Interviewer: A tryptophan sits on a strand of the target site, with a short helical stretch nearby. The protein is an RT0821/Lpp0805 family surface protein from Cupriavidus, possibly just one domain of it, and the binder is a 63-residue minibinder.

Target: MTSRNLLTALALCATLSGVTTPVDAYFEHPLSGTVIGSMNKTEKDELLRAVNGVLDDGADRTAVPWSYPATGSRTEIKGKLTPIKSTTDQGQSCRQLNIRLQRAQKSGNWTGWFCKQSDGRWLSRKVPN

Starting binder: DIEEDKEFLRIIEENDEYTYDFRLYLDEEKKQIIVRAYIYSDDGVEIYEDTFDTLEEFFESFA

Folding the sequences together gives this model.
């Protein structure tokens, strides 16, 4: 049984108490190789803004191109945001969204369900089939 | 129904060295997100599991 994981180790380091080893940086390698792990806060915020716009206004089965330009040493991010299907679940409007991302030699393919809350926010949760 | 596919979000990422498969599940009783991560390389697969309170917390763990 091999149960050590990078996510748990990172969380423990963030709440350090009584153990003073400087482990903050050791987590970086395997996850920095993903598109999402390469993104800074501004890049993530802009993607989230685009996701919310497509969930609000995008047509099912219609890909919406999205991109974030290269800046300095940071390479461009290209994406396509595609609502796949829409339904009502527990009285909420719910949509399945596919997100395809490319940055340099990294690619991402995300698929998930989001449901609109009474305050207008989209919450990611499962929708029974 | 025996089917266990209850993930609400699946994230597949690839680069020259690794393929990452993150499967995100809701624990509705605890109001937490359970992430199971499979990371594939030429040397095999590493499996990780962790929990987060929000999706934003999970995305920030990649920093």
């Amino acid at each position: 049984m091999t149960s050590r994981n990078l996510l748990t180790a990172l969380a423990l380091c963030a709440t350090l108490s009584g153990v003073t080893t400087p482990v903050d940086a050791y987590f970086e390698h395997p996850l920095s190789g993903t598109v999402i792990g390469s993104m800074n806060k501004t890049e993530k915020d802009e993607l989230l803004r685009a996701v919310n716009g497509v969930l609000d206004d995008g047509a099912d089965r219609t890909a919406v191109p999205w991109s974030y330009p290269a800046t300095g040493s940071r390479t461009e991010i290209k994406g396509k945001l595609t609502p796949i299907k829409s339904t009502t679940d527990q009285g909420q409007s719910c949509r399945q969204l596919n997100i395809r991302l490319q940055r340099a030699q990294k690619s991402g393919n995300w698929t998930g369900w989001f449901c609109k809350q009474s305050d207008g926010r989209w919450l990611s949760r499962k929708v029974p089939n | 129904d025996i089917e266990e596919d209850k993930e609400f979000l699946r994230i597949i990422e690839e680069n020259d060295e690794y393929t990452y498969d993150f499967r995100l599940y809701l624990d509705e009783e605890k109001k937490q997100i359970i992430v199971r991560a499979y990371i594939y390389s030429d040397d095999g697969v590493e499996i990780y599991e962790d929990t987060f309170d929000t999706l934003e917390e999970f995305f920030e763990s990649f920093a």

How do the two meet?

Designer: All structures and binding effects here are computed, not measured. The binder's first strand pairs with the target strand carrying that tryptophan, Trp110, through backbone hydrogen bonds from binder residues 8, 10, 12 and 14. The binder's second strand and helix cover the target's Pro30 to Gly37. Each mutant is built on and compared with the best design so far, the template.

Interviewer: After E13F+E14L, how well does the binder bind?

Designer: Probably far less well, and no reliable pose is predicted. In the template, the binder's Glu13 hydrogen-bonds to target Trp110 and the backbone of Val35 and Ile36. A phenylalanine side chain cannot make those bonds, a plausible cause, though its neighbour changes too.

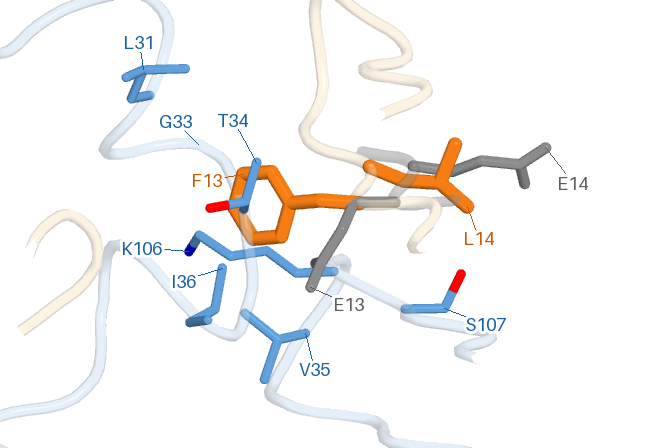
E13F+E14L overlaid on the template's pose near target Val35, Ile36 and Ser107, with old side chains gray, new ones orange and target residues blue. In every panel, a dashed line is a polar contact in that particular model; a bond that most other predictions lack is treated as absent in the text.

Interviewer: Does E14K+F59I weaken or strengthen the grip?

Designer: It is predicted to strengthen it, and becomes the template. Lys14 keeps the backbone bond to target Ser107. In the binder's helix, Ile59 contacts target Ile36 and Trp110 as phenylalanine did, and lies against Lys44 instead of hydrogen-bonding to it. Binder Leu9 now reaches Trp110, while Glu13 loses its bond to Ile36. The smaller isoleucine may fit this hydrophobic patch better, but either substitution could be responsible.

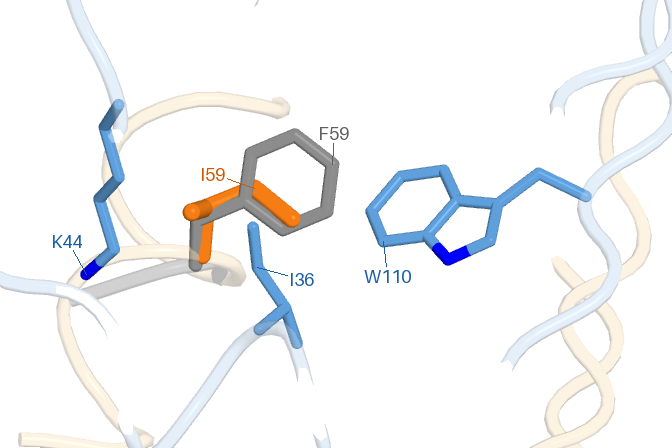
F59I beside target Ile36, Lys44 and Trp110.

Interviewer: Is K6D+R36L+Y38F expected to keep, gain or lose binding?

Designer: Likely to keep it, so the template stays. In the binder's opening loop, Lys6 only grazes target Lys126, whereas Asp6 forms a salt bridge with it. Binder positions 36 and 38, on the third strand, have no lasting contact before or after. The charge pairing looks sensible but brings no net gain here.

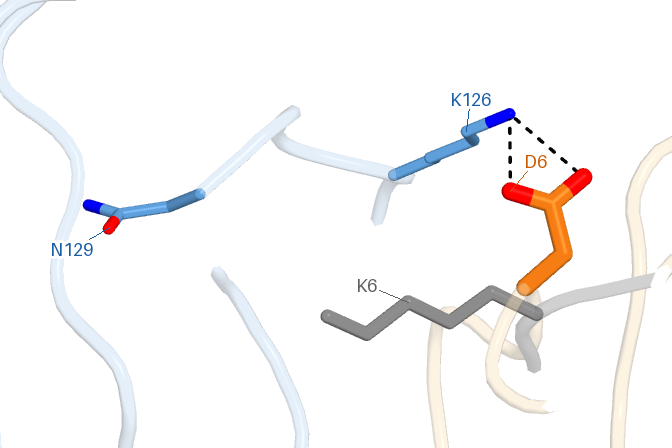
K6D with target Lys126 and Asn129.

Interviewer: Where does K6D+E7I+D16P land relative to the template?

Designer: Above it in predicted binding, so all three are carried forward. Asp6 again pairs with target Lys126, and binder position 7 stays clear of the target. Pro16 rests on target Gln105 as aspartate did, and binder Tyr18 gains contact with target Pro30. Proline may stiffen the loop after the first strand, though its share is not isolated.

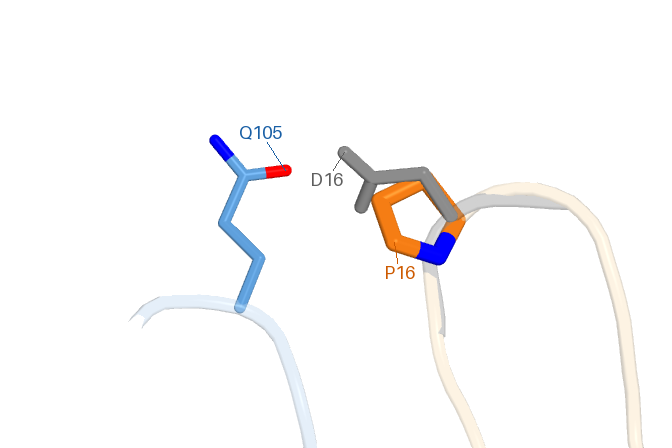
D16P next to target Gln105.

Interviewer: Does Y20L+E46L lose or gain affinity?

Designer: It loses a great deal of predicted affinity. Tyr20, on the binder's second strand, hydrogen-bonds to the backbone of target Pro30 and lies against Leu31 and Thr34. Leucine keeps only Thr34. On the fourth strand, Leu46 loses glutamate's bond to target His29. The binder shifts, and new contacts from its Tyr18 apparently cannot replace those two polar anchors.

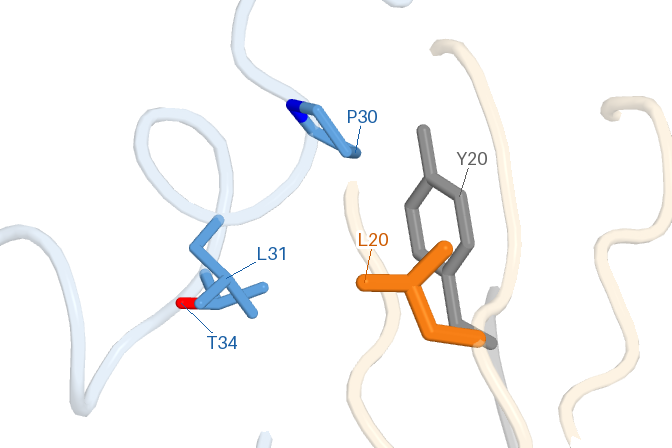
Y20L with target Pro30, Leu31 and Thr34.

Interviewer: How does the binder fare after R10K+K14E+I39A+S61A?

Designer: Probably far less well. Binder positions 10 and 14 keep their backbone bonds to target Thr111 and Ser107, and Ala61 just brushes target Leu31. Ala39, however, lacks isoleucine's contact with target His29, and in the shifted pose binder Ile59 leaves Trp110. Lost packing may be the cause, or the charge reversal at 14.

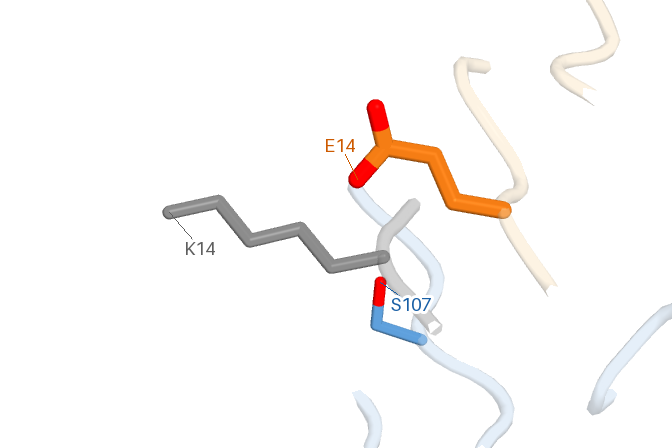
K14E beside target Ser107.

Interviewer: What does K14E+N15L+P16G+D50N do to the grip?

Designer: It weakens it sharply in the prediction. Glu14 retains the strand pairing, but Leu15 can only lean on target Gly33, whose backbone asparagine hydrogen-bonded. Gly16 lets go of target Gln105, and Asn50 has only glancing contact around target Tyr26. Binder Tyr20 also loses its bond to Pro30. I suspect that losing a hydrogen bond and adding a flexible glycine loosens this end of the strand.

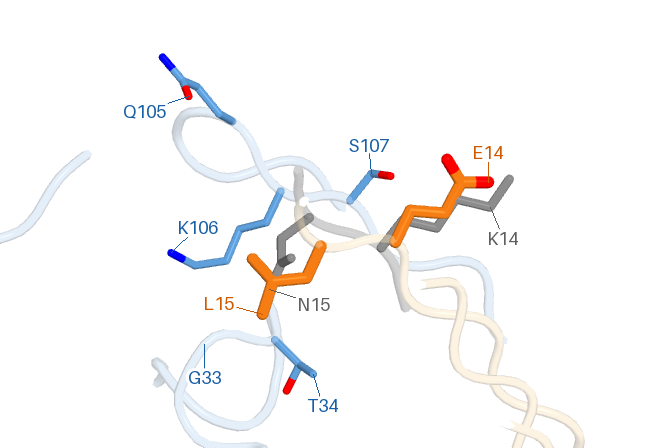
N15L and K14E with target Gly33, Lys106 and Ser107.

Interviewer: Should R36L+D50G keep, gain or lose binding?

Designer: Likely to keep it, leaving the template unchanged. Binder position 36 remains off the interface. Gly50 gives up aspartate's contact with target Tyr26, while the pose shifts and binder Ala37 and Tyr48 meet target Phe27. This edge seems able to trade one contact for another.

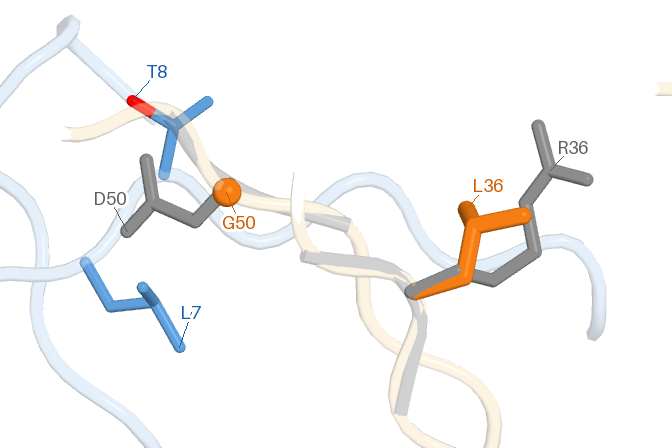
D50G+R36L, with target Leu7 and Thr8.

Interviewer: Where does L9Q+E13D+E46D land?

Designer: Far below the template in predicted binding, without a dependable pose. Gln9 puts a polar group where leucine lay against target Trp110 and Gly112. Both aspartates keep the charge but are one carbon shorter, so Asp13 may fall short of target Val35 and Trp110, and Asp46 of His29. Any of these could contribute.

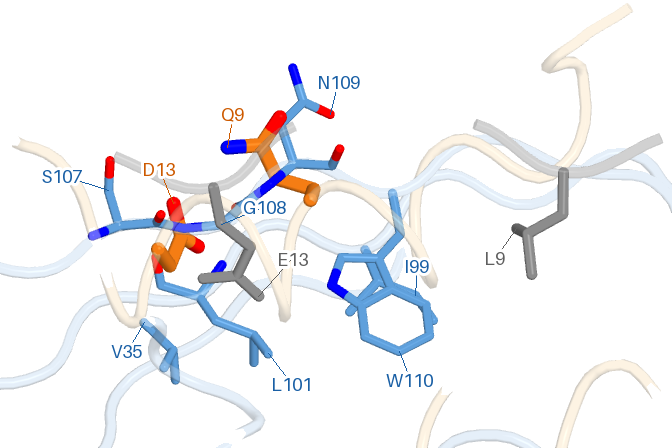
E13D and L9Q overlaid on the template's pose near target Val35, Gly108 and Trp110.

Interviewer: Does E46D+E49I+D50I+F62Y lose or gain affinity?

Designer: It loses predicted affinity, though less drastically. Asp46 lacks the bond to target His29, and Ile49 drops a faint contact with Tyr26. Ile50 lies against target Tyr26 and Phe27, while Tyr62, in the binder's helix, keeps phenylalanine's contacts with Thr34, Ile36 and Gly37 and adds Leu31. The lost bond, or a hydroxyl in a largely nonpolar patch, may outweigh the extra packing.

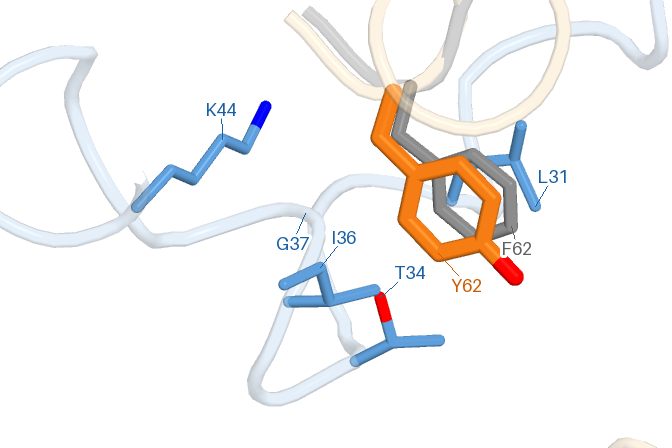
F62Y with target Leu31, Thr34, Ile36 and Gly37.

Interviewer: After I2L+L26W+I47E+E60D, how well does it bind?

Designer: Probably better, and this is the new template. None of the four new side chains holds a stable contact with the target, and of the old ones only Glu60 skimmed target Lys44. The pose shifts, and binder Asp50 leaves target Tyr26. The contacts do not explain the gain.

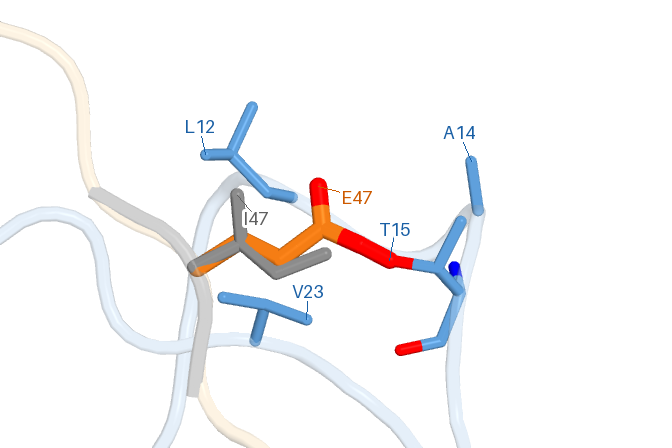
I47E with target Leu12, Ala14, Thr15 and Val23.

Interviewer: Does R10M+Y18I+E47P weaken or strengthen the grip?

Designer: It is predicted to weaken it severely, and no trustworthy pose emerges. The binder's Arg10 bonds to target Thr111 through its backbone, Tyr18 only grazes target His29, and Glu47 has no regular partner. Proline lacks the amide hydrogen used in strand pairing, so it may disturb the binder's fourth strand, but that is an inference.

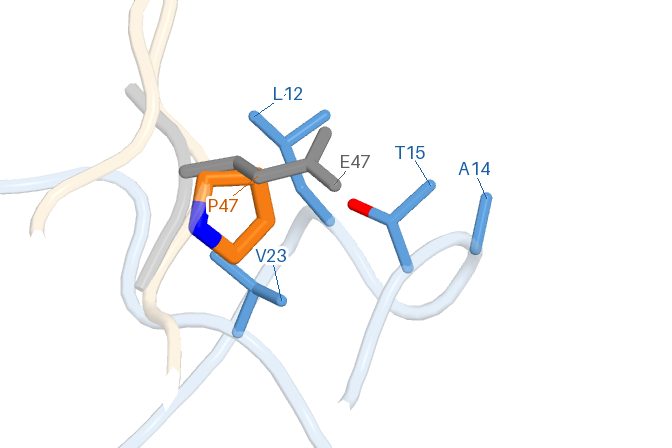
E47P overlaid on the template's pose, with target Leu12, Thr15 and Val23.

Interviewer: Is E13T+K14T+Y20H+A37I expected to keep, gain or lose binding?

Designer: Likely to lose much of it. Thr13 bonds to the backbone of target Val35 and Ser107 but lacks glutamate's bond to Trp110. His20 bonds to the backbone of target His29 instead of Pro30 and loses Thr34. Thr14 keeps the strand pairing, and Ile37 gains target Tyr26 in a shifted pose. The shorter side chains at 13 and 20 find partners, but apparently poorer arrangements.

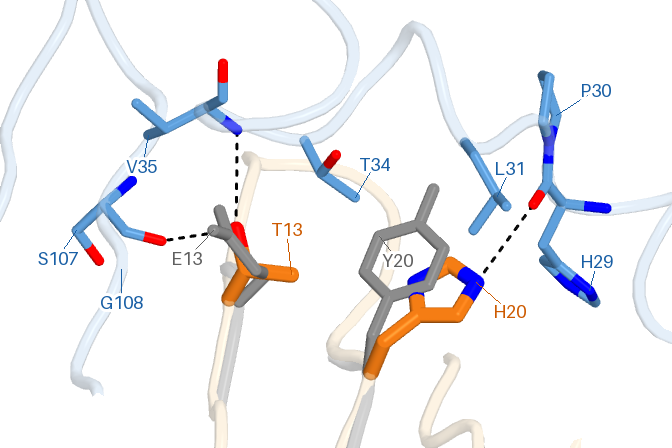
E13T and Y20H with target His29, Pro30, Val35 and Ser107.

Interviewer: Where does I11V+Y20V+E46P+I59E fall against the template?

Designer: Far below it in the prediction, with no credible pose. The binder's Ile11 and Ile59 both lie against target Trp110. Valine shrinks the first, and glutamate brings a charge to the second. Val20 cannot supply tyrosine's bond to target Pro30, and Pro46 may distort a strand that only brushed His29. The suspects cannot be separated.

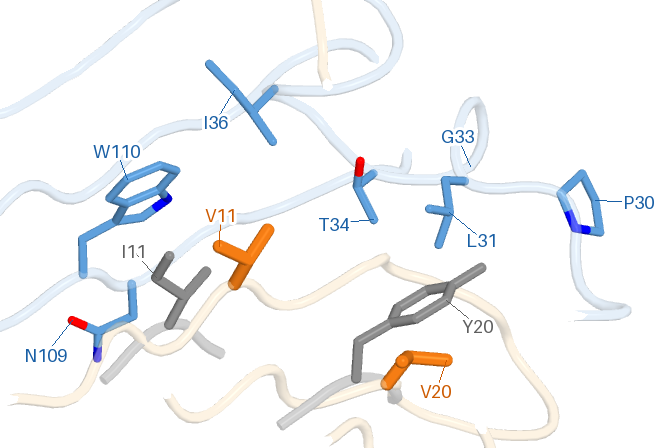
Y20V and I11V overlaid on the template's pose near target Pro30, Leu31 and Trp110.

Interviewer: Does R10K+D43R+F62L lose or gain affinity?

Designer: Neither, as predicted, so the template stands. Lys10 keeps the backbone bond to target Thr111, and binder loop position 43 stays off the target. Leu62 holds target Leu31 and Ile36 while giving up Thr34 and Gly37, suggesting that a smaller hydrophobic side chain suffices there.

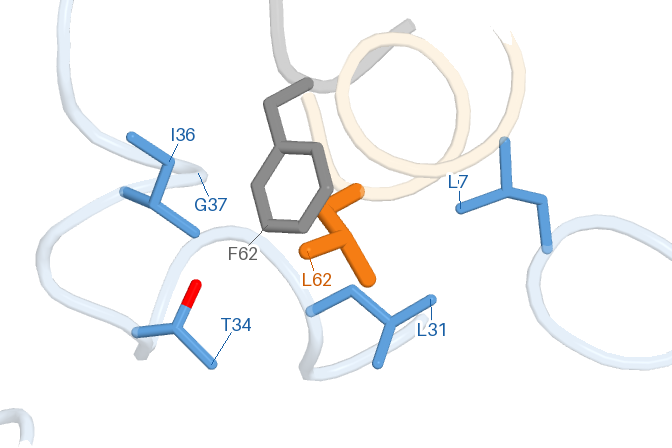
F62L with target Leu31, Thr34, Ile36 and Gly37.

Interviewer: How well does it bind after Y38F+D43G?

Designer: Probably about as well, and the template stays. The pose moves, but neither binder position has a lasting target contact before or after, which fits their tolerance of change.

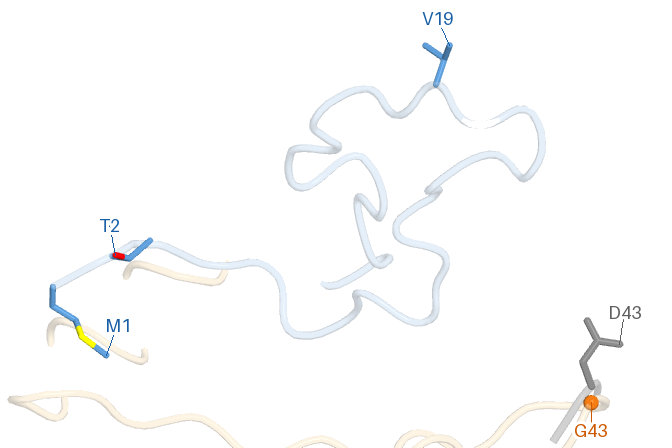
D43G with target Met1, Thr2 and Val19.

Interviewer: Which design comes out best overall?

Designer: The one carrying I2L+K6D+E7I+E14K+D16P+L26W+I47E+F59I+E60D. Its predicted binding is far better than the start's, and its modelled interface is confident.

Final binder: DLEEDDIFLRIIEKNPEYTYDFRLYWDEEKKQIIVRAYIYSDDGVEEYEDTFDTLEEFIDSFA

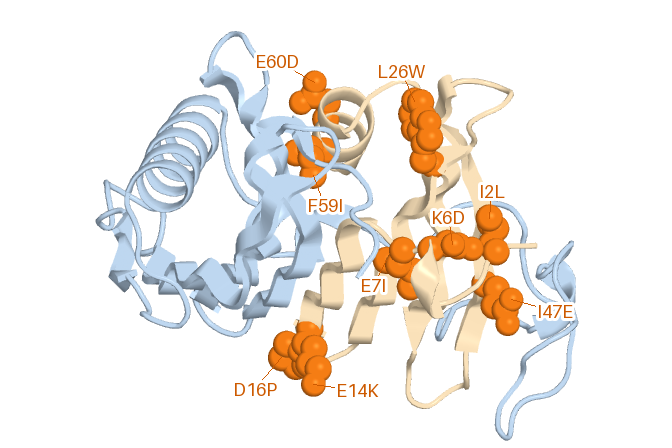
The whole final complex, with the target pale blue, the binder pale orange and side chains that differ from the start as orange spheres.

Interviewer: What does this target want from a binder?

Designer: The predictions favor a strand whose backbone at 8, 10, 12 and 14 pairs with target Trp113, Thr111, Asn109 and Ser107. They favor hydrophobic side chains around target Trp110, supplied by binder Leu9, Ile11 and Ile59, with Phe22 on target Leu31 and phenylalanine or leucine at 62 covering Leu31 and Ile36.

They also favor polar groups with the proper reach: binder Glu13 to target Trp110 and Val35, Asn15 to Gly33, and Tyr20 to Pro30. Binder Asp6, Lys14, Pro16 and Ile39 are reasonable to keep, while positions 36, 38 and 43 look tolerant.

The predictions disfavor replacing Glu13 or Tyr20, putting polar side chains at 9 or 59, and placing proline in the fourth strand. Every mutant combines substitutions, so each preference is an inference from changes made together.